Target: Type II toxin-antitoxin system PemK/MazF family toxin, from Archaea.

Target sequence: MKINYKPNGGGPAKRNPPKQWEVWLADAPFGAEGKKRCPVLVGKRGGMSYAVYEIIPSSLRGGQDVVITDLLRCGLEKPSAVRVRSSASIEMNAFVQKMGDLDQADISKCISAMR

Starting minibinder sequence: SELDRIAKALDKLLEKYMKKLRKLIKEAKKKGNLKLKNMLKRVEKNFKEAVKDLKEKIKKAKSREEKKEAVDIYAIIVNSLRNIVKRARRILAQ

Predicted structure:
């Protein structure tokens, strides 16, 4: 008797891939001991992987971090900043759920800070 | 000082918007929009915690530059709360 089952999680064909400037919950290597599940800002795609940037509480912001002004658009419910100088590369299967995206003003600030 | 005057003005604005937020939480509950109510309650908790942390940084700042950075972040946080209140009001008016 054959046992057929579907893989855990949503099928890849039915989920839109992450796009640059979106905010996603993802398993990313920003933890002290490795991967942790946290909000990330999606950067450029490189083949099978994506650059992502850590999103941190605003109280931990350093001088180059960009404070997010439109939190609800991002699906964020606490004051947060993007650590634009701290990136990682993760694959599509590390993205858990889309939370939202940055508005244009915050995108512009991130672009300026990345230069 | 100028930074102390700005921080005191931000305290007053923060309390104004926190009062509006609490009123909107009650209104969301009354209208049965429990998703919005629960989200606004989380926002209230998270913003209170962030403001507490930021006020400690302002108090402990050892230079004018350190204090200004913390006050600038405080202003951004207050404006973010204002925007959340505006959006919640629009949603409930529909």
């Amino acid at each position: 008797m054959k046992i057929n089952y579907k893989p855990n999680g949503g099928g890849p064909a039915k989920r839109n891939p992450p796009k640059q400037w979106e905010v996603w919950l993802a398993d990313a290597p920003f933890g002290a001991e490795g991967k942790k599940r946290c909000p990330v800002l999606v950067g450029k795609r490189g083949g099978m992987s994506y650059a992502v940037y850590e999103i941190i509480p605003s109280s931990l912001r350093g001088g180059q971090d960009v404070v997010i002004t439109d939190l609800l658009r991002c699906g964020l419910e606490k004051p947060s900043a993007v650590r634009v100088r701290s990136s990682a590369s993760i694959e599509m299967n590390a993205f858990v759920q889309k939370m939202g995206d940055l508005d244009q003003a915050d995108i512009s600030k991130c672009i300026s800070a990345m230069r | 000082s100028e930074l102390d005057r700005i921080a005191k003005a931000l305290d007053k604005l923060l309390e104004k918007y926190m009062k509006k937020l609490r009123k909107l939480i009650k209104e969301a509950k009354k209208k049965g929009n429990l998703k919005l109510k629960n989200m606004l309650k989380r926002v209230e908790k998270n913003f209170k915690e962030a403001v507490k942390d930021l006020k400690e940084k302002i108090k402990k700042a050892k230079s004018r530059e350190e204090k200004k950075e913390a006050v600038d972040i405080y202003a951004i946080i207050v404006n973010s709360l204002r925007n959340i209140v505006k959006r919640a009001r629009r949603i409930l008016a529909q």

The structures and binding outcomes described here were all predicted by computation, and none was measured.

## Candidate 1: V43P

V43P, in helix 2 of the binder, made binding far less likely, by the model, than for the starting design, which served as the first reference. V43 had rested against target E77, whereas the proline variant could not be placed reliably on the target. Proline lacks a backbone amide hydrogen and probably disrupted the helix at the interface. The mutation was dropped.

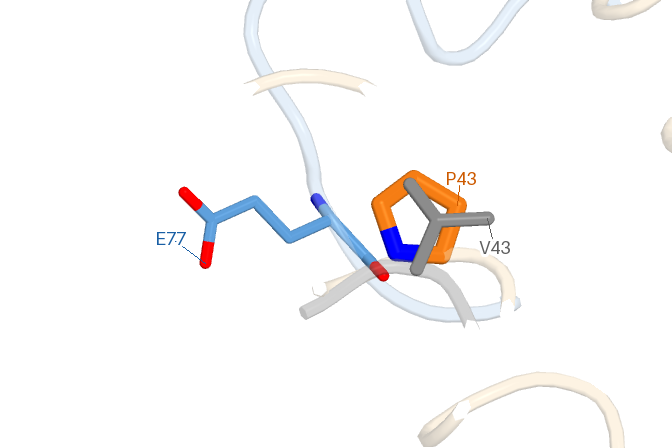
Binder mutation V43P beside target E77, with the old side chain in gray, the new one in orange and the target in blue. The close-ups each come from a single predicted structure, whose polar contacts are dashed; the text counts only contacts that most of the models share.

## Candidate 2: R87Q

With R87Q in binder helix 3, predicted affinity was essentially unchanged. The arginine had formed a salt bridge with target D70 and lain against L72, and the neutral glutamine kept only the L72 contact. The salt bridge therefore appeared to contribute little. The reference retained R87.

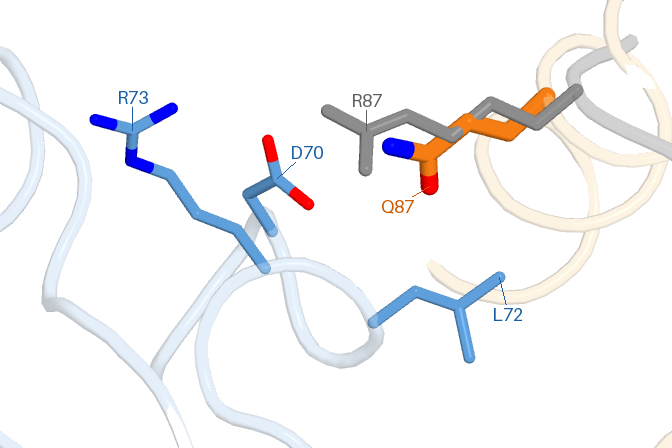
Binder mutation R87Q with target D70, L72 and R73.

## Candidate 3: R87N

R87N was computed to be about neutral. Asparagine, one carbon shorter than glutamine, only grazed target D70 and L72, giving up both the salt bridge and the close packing of arginine. Neither interaction seemed essential, and the starting design remained the reference.

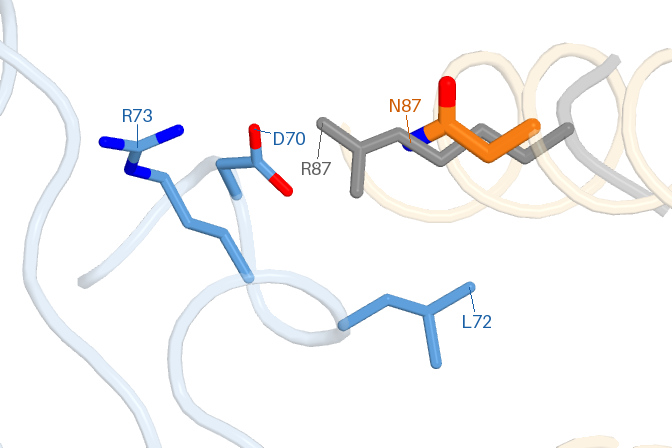
Binder mutation R87N with target D70, L72 and R73.

## Candidate 4: L14F+M39R

With L14F+M39R, predicted affinity rose. In binder helix 2, M39 had contacted target L72 and E77. Arginine preserved both contacts and added a salt bridge to E77 and a hydrogen bond to the L72 backbone. Its long stem can pack much as methionine does, while its charged tip suits a carboxylate and a backbone carbonyl.

Binder position 14, in helix 1, had no consistent target contact as either residue. M39R was thus the likelier cause, although the mutations were not tested separately. Both entered the reference.

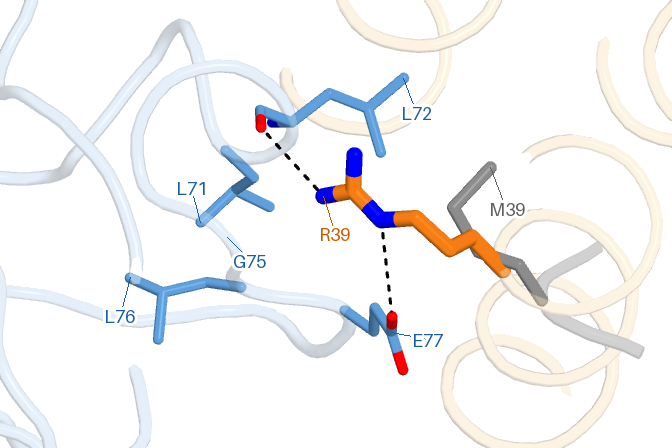
Binder mutation M39R with target L71, L72, G75, L76 and E77.

## Candidate 5: F47M+I73N

F47M+I73N was computed to be unfavorable. In binder helix 2, the F47 ring had spanned target L71, K78 and P79, but methionine reached only P79. In helix 3, I73 had touched target S59, whereas asparagine met L60 and hydrogen-bonded to the R61 backbone.

Elsewhere, binder L40 gained contact with target L72, and binder R87 gained packing against target D70 and a salt bridge with D103. These additions may have been outweighed by the loss of the ring, but either mutation could have been responsible. Neither was kept.

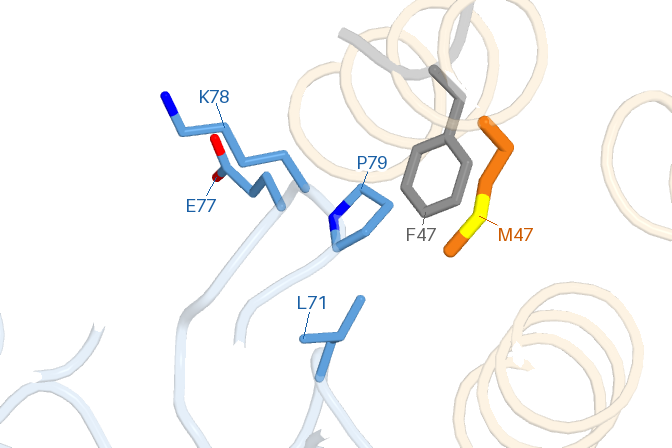
Binder mutation F47M with target L71, E77, K78 and P79.

## Candidate 6: F47H

F47H lowered predicted affinity. Like methionine, histidine held on to target P79 but lost L71 and K78. Its smaller, more polar ring probably covered this largely nonpolar patch less well than phenylalanine did, and the reference kept F47.

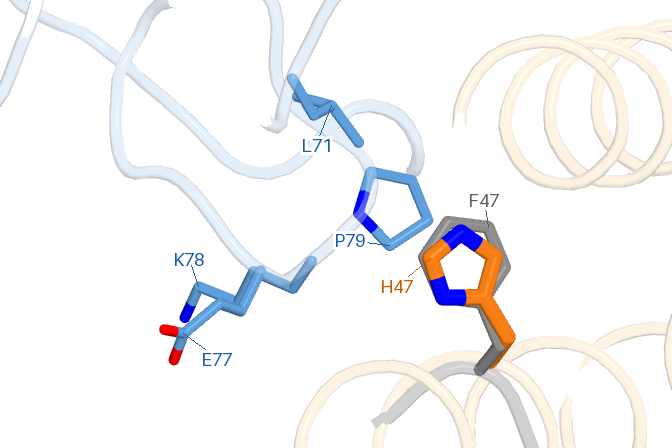
Binder mutation F47H with target L71, E77, K78 and P79.

## Candidate 7: S80Y+N83M

The candidate carrying S80Y+N83M in helix 3 was far less likely to bind, by the model. Binder S80 had lightly brushed target V67, I68 and L71, and binder N83 had hydrogen-bonded to the backbone of target T69. No dependable binding arrangement emerged for the double mutant. Crowding by the large tyrosine ring was plausible, but could not be separated from the effect of replacing N83. Both mutations were discarded.

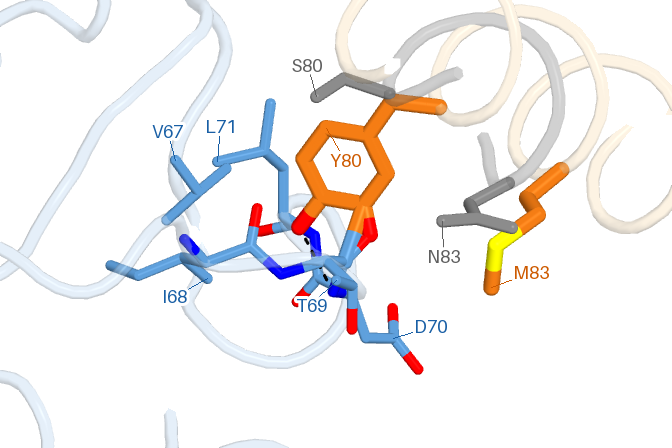
Binder mutations S80Y+N83M with target V67, I68, T69, D70 and L71.

## Candidate 8: R39H

R39H caused a steep fall in predicted affinity. Binder R39 had engaged target L72 and E77 through packing, a backbone hydrogen bond and a salt bridge, while with histidine the position of the binder became uncertain. Being shorter and mostly uncharged, histidine probably could not span the two target residues as arginine and methionine had. R39 stayed.

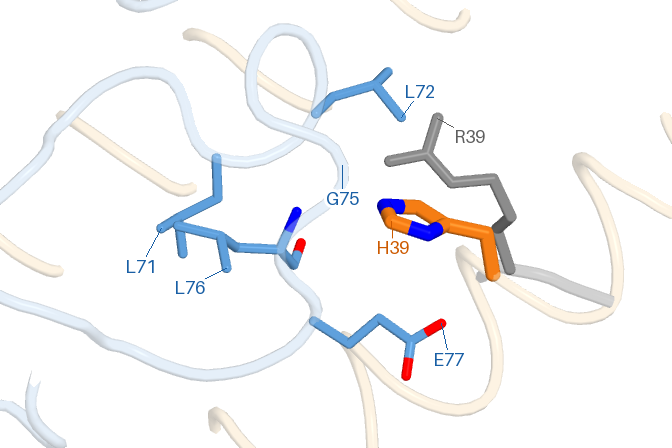
Binder mutation R39H with target L71, L72, G75, L76 and E77.

## Candidate 9: L54E

L54E, in binder helix 2, was computed to be favorable. Leucine had made no lasting contact with the target, and glutamate only skimmed target S59, too little to explain the gain. A negative charge may have suited this target loop, which also carries R61. The mutation joined L14F+M39R in the reference.

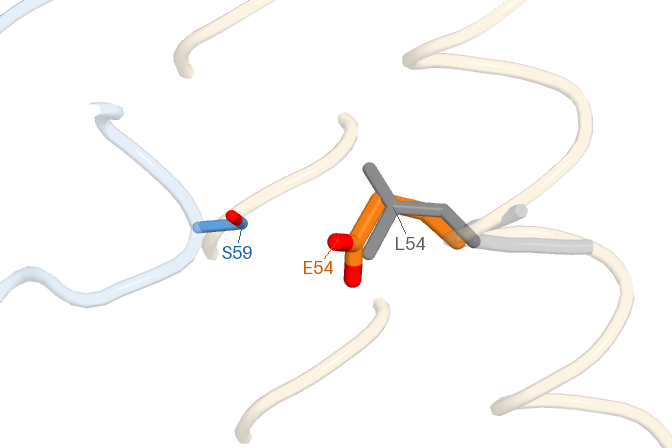
Binder mutation L54E beside target S59.

## Candidate 10: S80W

With S80W, predicted affinity fell sharply. The binder's serine had made only glancing contact with target I68 and L71. Tryptophan pressed against target S58, L60, V67, T69, L71 and P79 and hydrogen-bonded to the I68 backbone.

However, binder A50 and I77 both lost target P79, and binder I76 moved from target V67 to L60. The bulky indole apparently made its contacts at the expense of the surrounding fit. The mutation was rejected.

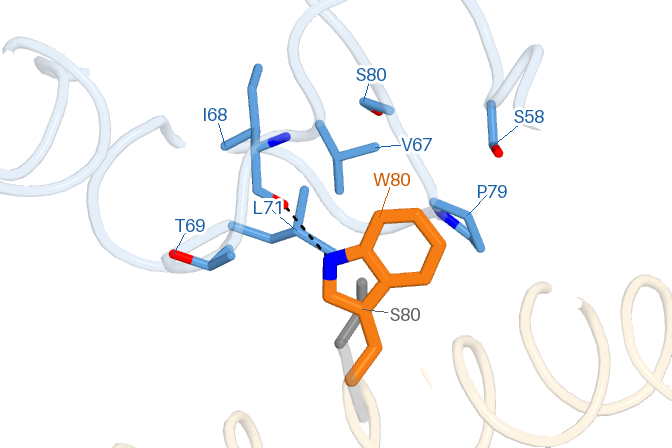
Binder mutation S80W with target residues including S58, V67, I68, T69, L71 and P79.

## Candidate 11: S80Q

S80Q made the design more likely to bind, by the model. Where serine had scarcely reached the target, glutamine hydrogen-bonded to the backbone of target I68 and settled against L71 and P79. Tryptophan had also bonded to that backbone, so the difference probably lay in shape: a slender, flexible side chain could cross the gap without displacing its neighbors. S80Q was added to the reference.

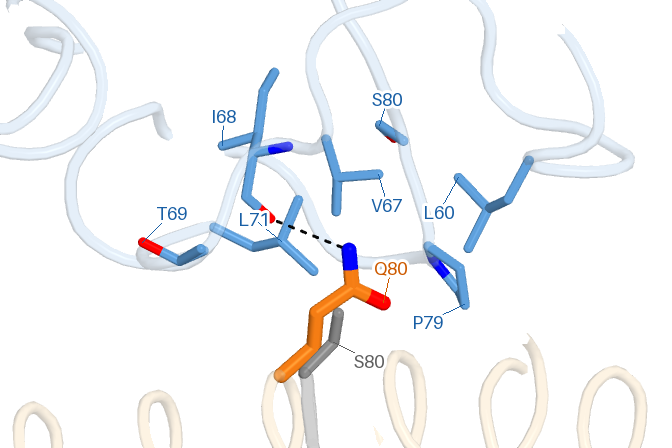
Binder mutation S80Q with target residues including L60, V67, I68, T69, L71 and P79.

## Candidate 12: F47V

F47V left predicted affinity about where it was. Valine retained target P79 and lost L71 and K78, the same pattern that had accompanied a fall with histidine, so these contacts alone did not explain the outcome. The reference had changed in the meantime, and binder Q80, now covering target L71 and P79, may have made the ring less necessary. F47V was not adopted.

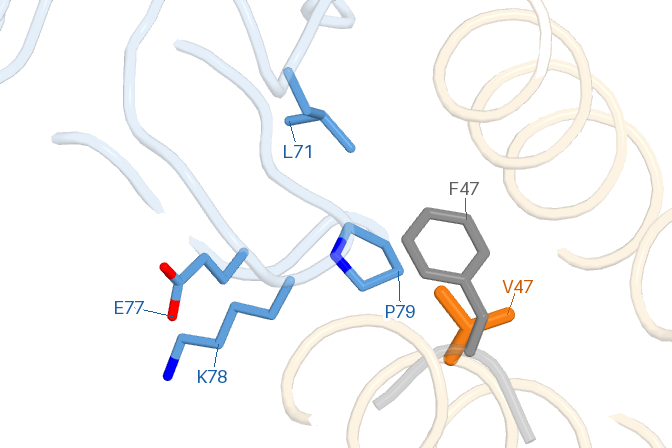
Binder mutation F47V with target L71, E77, K78 and P79.

## Candidate 13: N83S

The N83S candidate was about as likely to bind as the reference, by the model. Serine stayed against target T69 but lost the hydrogen bond that asparagine had made to its backbone. That bond appeared dispensable, at least with binder Q80 bonded to the adjacent target I68. The reference kept N83.

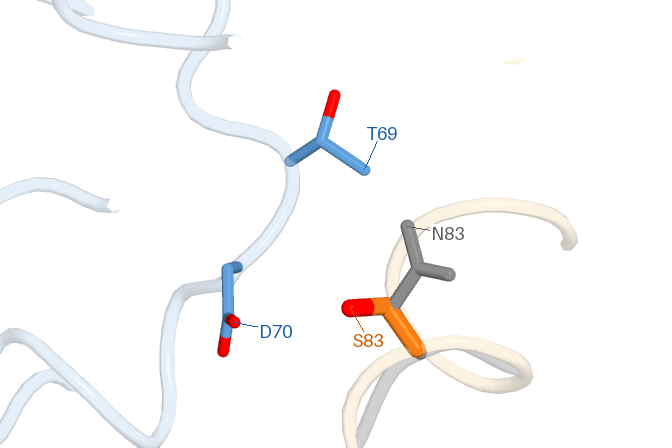
Binder mutation N83S with target T69 and D70.

## Candidate 14: F47E

F47E was computed to be neither favorable nor unfavorable. Glutamate gave up target L71 and K78 and made only marginal contact with P79. Binder R39 and L40 also lost their packing against target L72, and binder E54 lost a salt bridge to target R61 that was present in the reference.

In exchange, binder I73 met target S59, binder I76 met target R61, and binder Q80 hydrogen-bonded to target S58. These gains may have balanced the losses. The reference was unchanged.

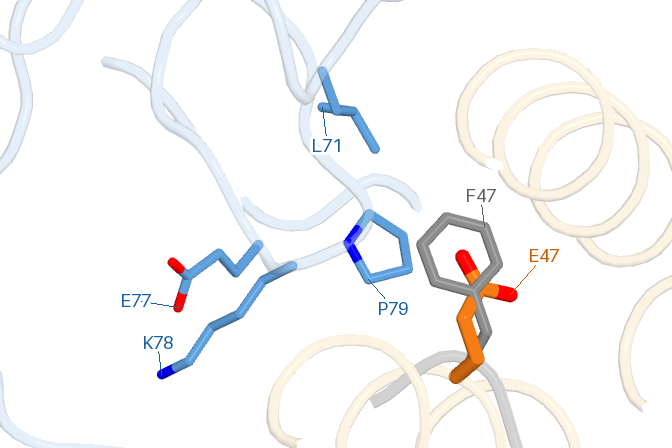
Binder mutation F47E with target L71, E77, K78 and P79.

## Candidate 15: K57L+R87W

K57L+R87W had little effect on predicted affinity. In helix 2, binder K57 had lain against the like-charged target R61, while leucine only brushed S59 and R61. At binder position 87, tryptophan kept target L72 but lost both the D70 salt bridge and the contact with positively charged R73.

The binder also shifted on the target. Its N46 gained packing against target E77 and its D53 hydrogen-bonded to target S59, while its R39 and L40 lost their hold on target L72. Relief of charge repulsion and the new contacts may have offset the losses. Neither mutation was carried forward.

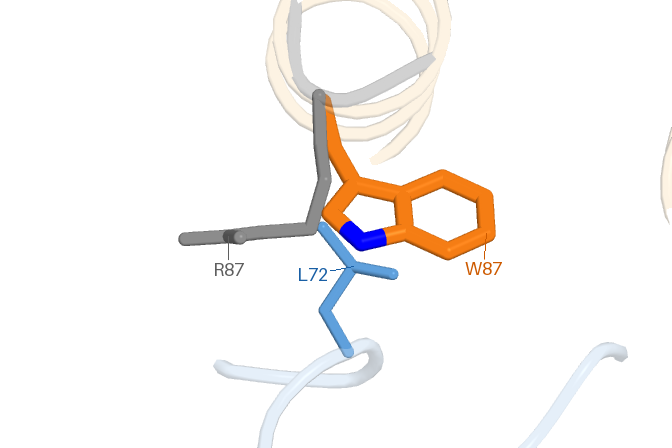
Binder mutation R87W beside target L72, with the old binder superimposed on the new pose.

## Candidate 16: K57F+E69R

With K57F+E69R, predicted affinity held roughly steady. Both binder positions touched target R61 before and after. Phenylalanine removed the positive charge of binder K57, whereas E69R, in helix 3, exchanged a salt bridge with R61 for a like-charge pairing and a hydrogen bond to its backbone. The effects may have cancelled, or each may have been small. The pair was not kept.

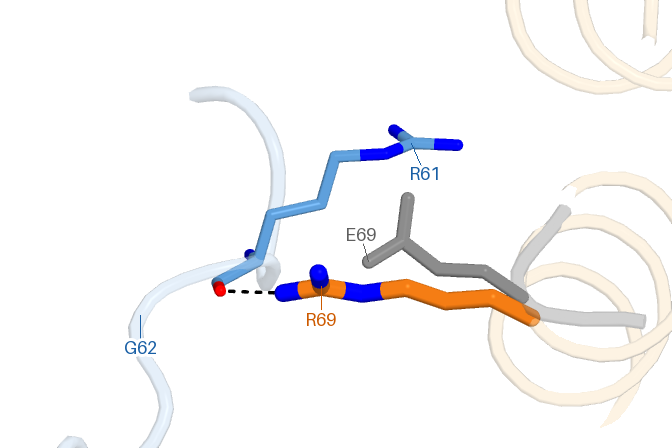
Binder mutation E69R with target R61 and G62.

## The final design and what the predictions favored

The best design was candidate 11, which carried L14F+M39R+L54E+S80Q and was far more likely to bind, by the model, than the starting design. Its interface was predicted with confidence.

Final sequence: SELDRIAKALDKLFEKYMKKLRKLIKEAKKKGNLKLKNRLKRVEKNFKEAVKDEKEKIKKAKSREEKKEAVDIYAIIVNQLRNIVKRARRILAQ

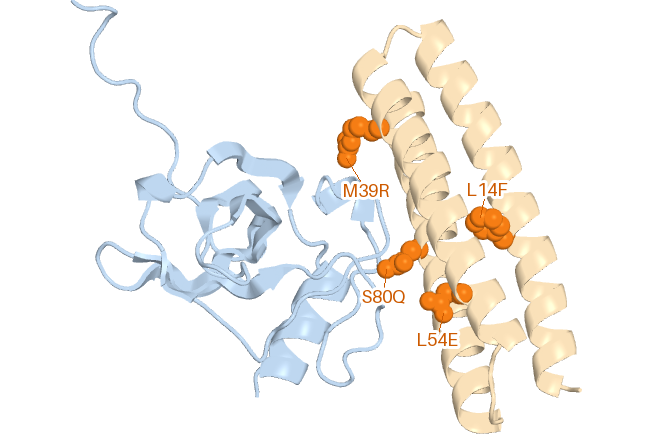
The final complex, with the target in pale blue, the binder in pale orange and side chains that differ from the start as orange spheres.

The predictions favored a binder that laid helices 2 and 3 across the target's loops and its helical L71 and L72, with long polar side chains reaching the target backbone. Arginine suited binder position 39, linking target E77 and the L72 backbone, and glutamine suited position 80, linking the I68 backbone with L71 and P79. Glutamate was preferred to leucine at binder position 54 and, in the final design, joined binder E69 in pairing with target R61.

Around these, binder R42, V43 and N46 engaged target E77, and the nonpolar binder residues L40, F47, A50, I73, I76, I77 and I84 covered target L60, V67, L71, L72 and P79, although most were never varied. Nothing tried at position 47 surpassed phenylalanine, but valine and glutamate were tolerated once E54 and Q80 were present. The polar contacts of binder positions 83 and 87 appeared optional.

The predictions disfavored proline at binder position 43, histidine at 39 or 47, and large aromatic residues at 80, where tryptophan gained contacts of its own while its neighbors lost theirs.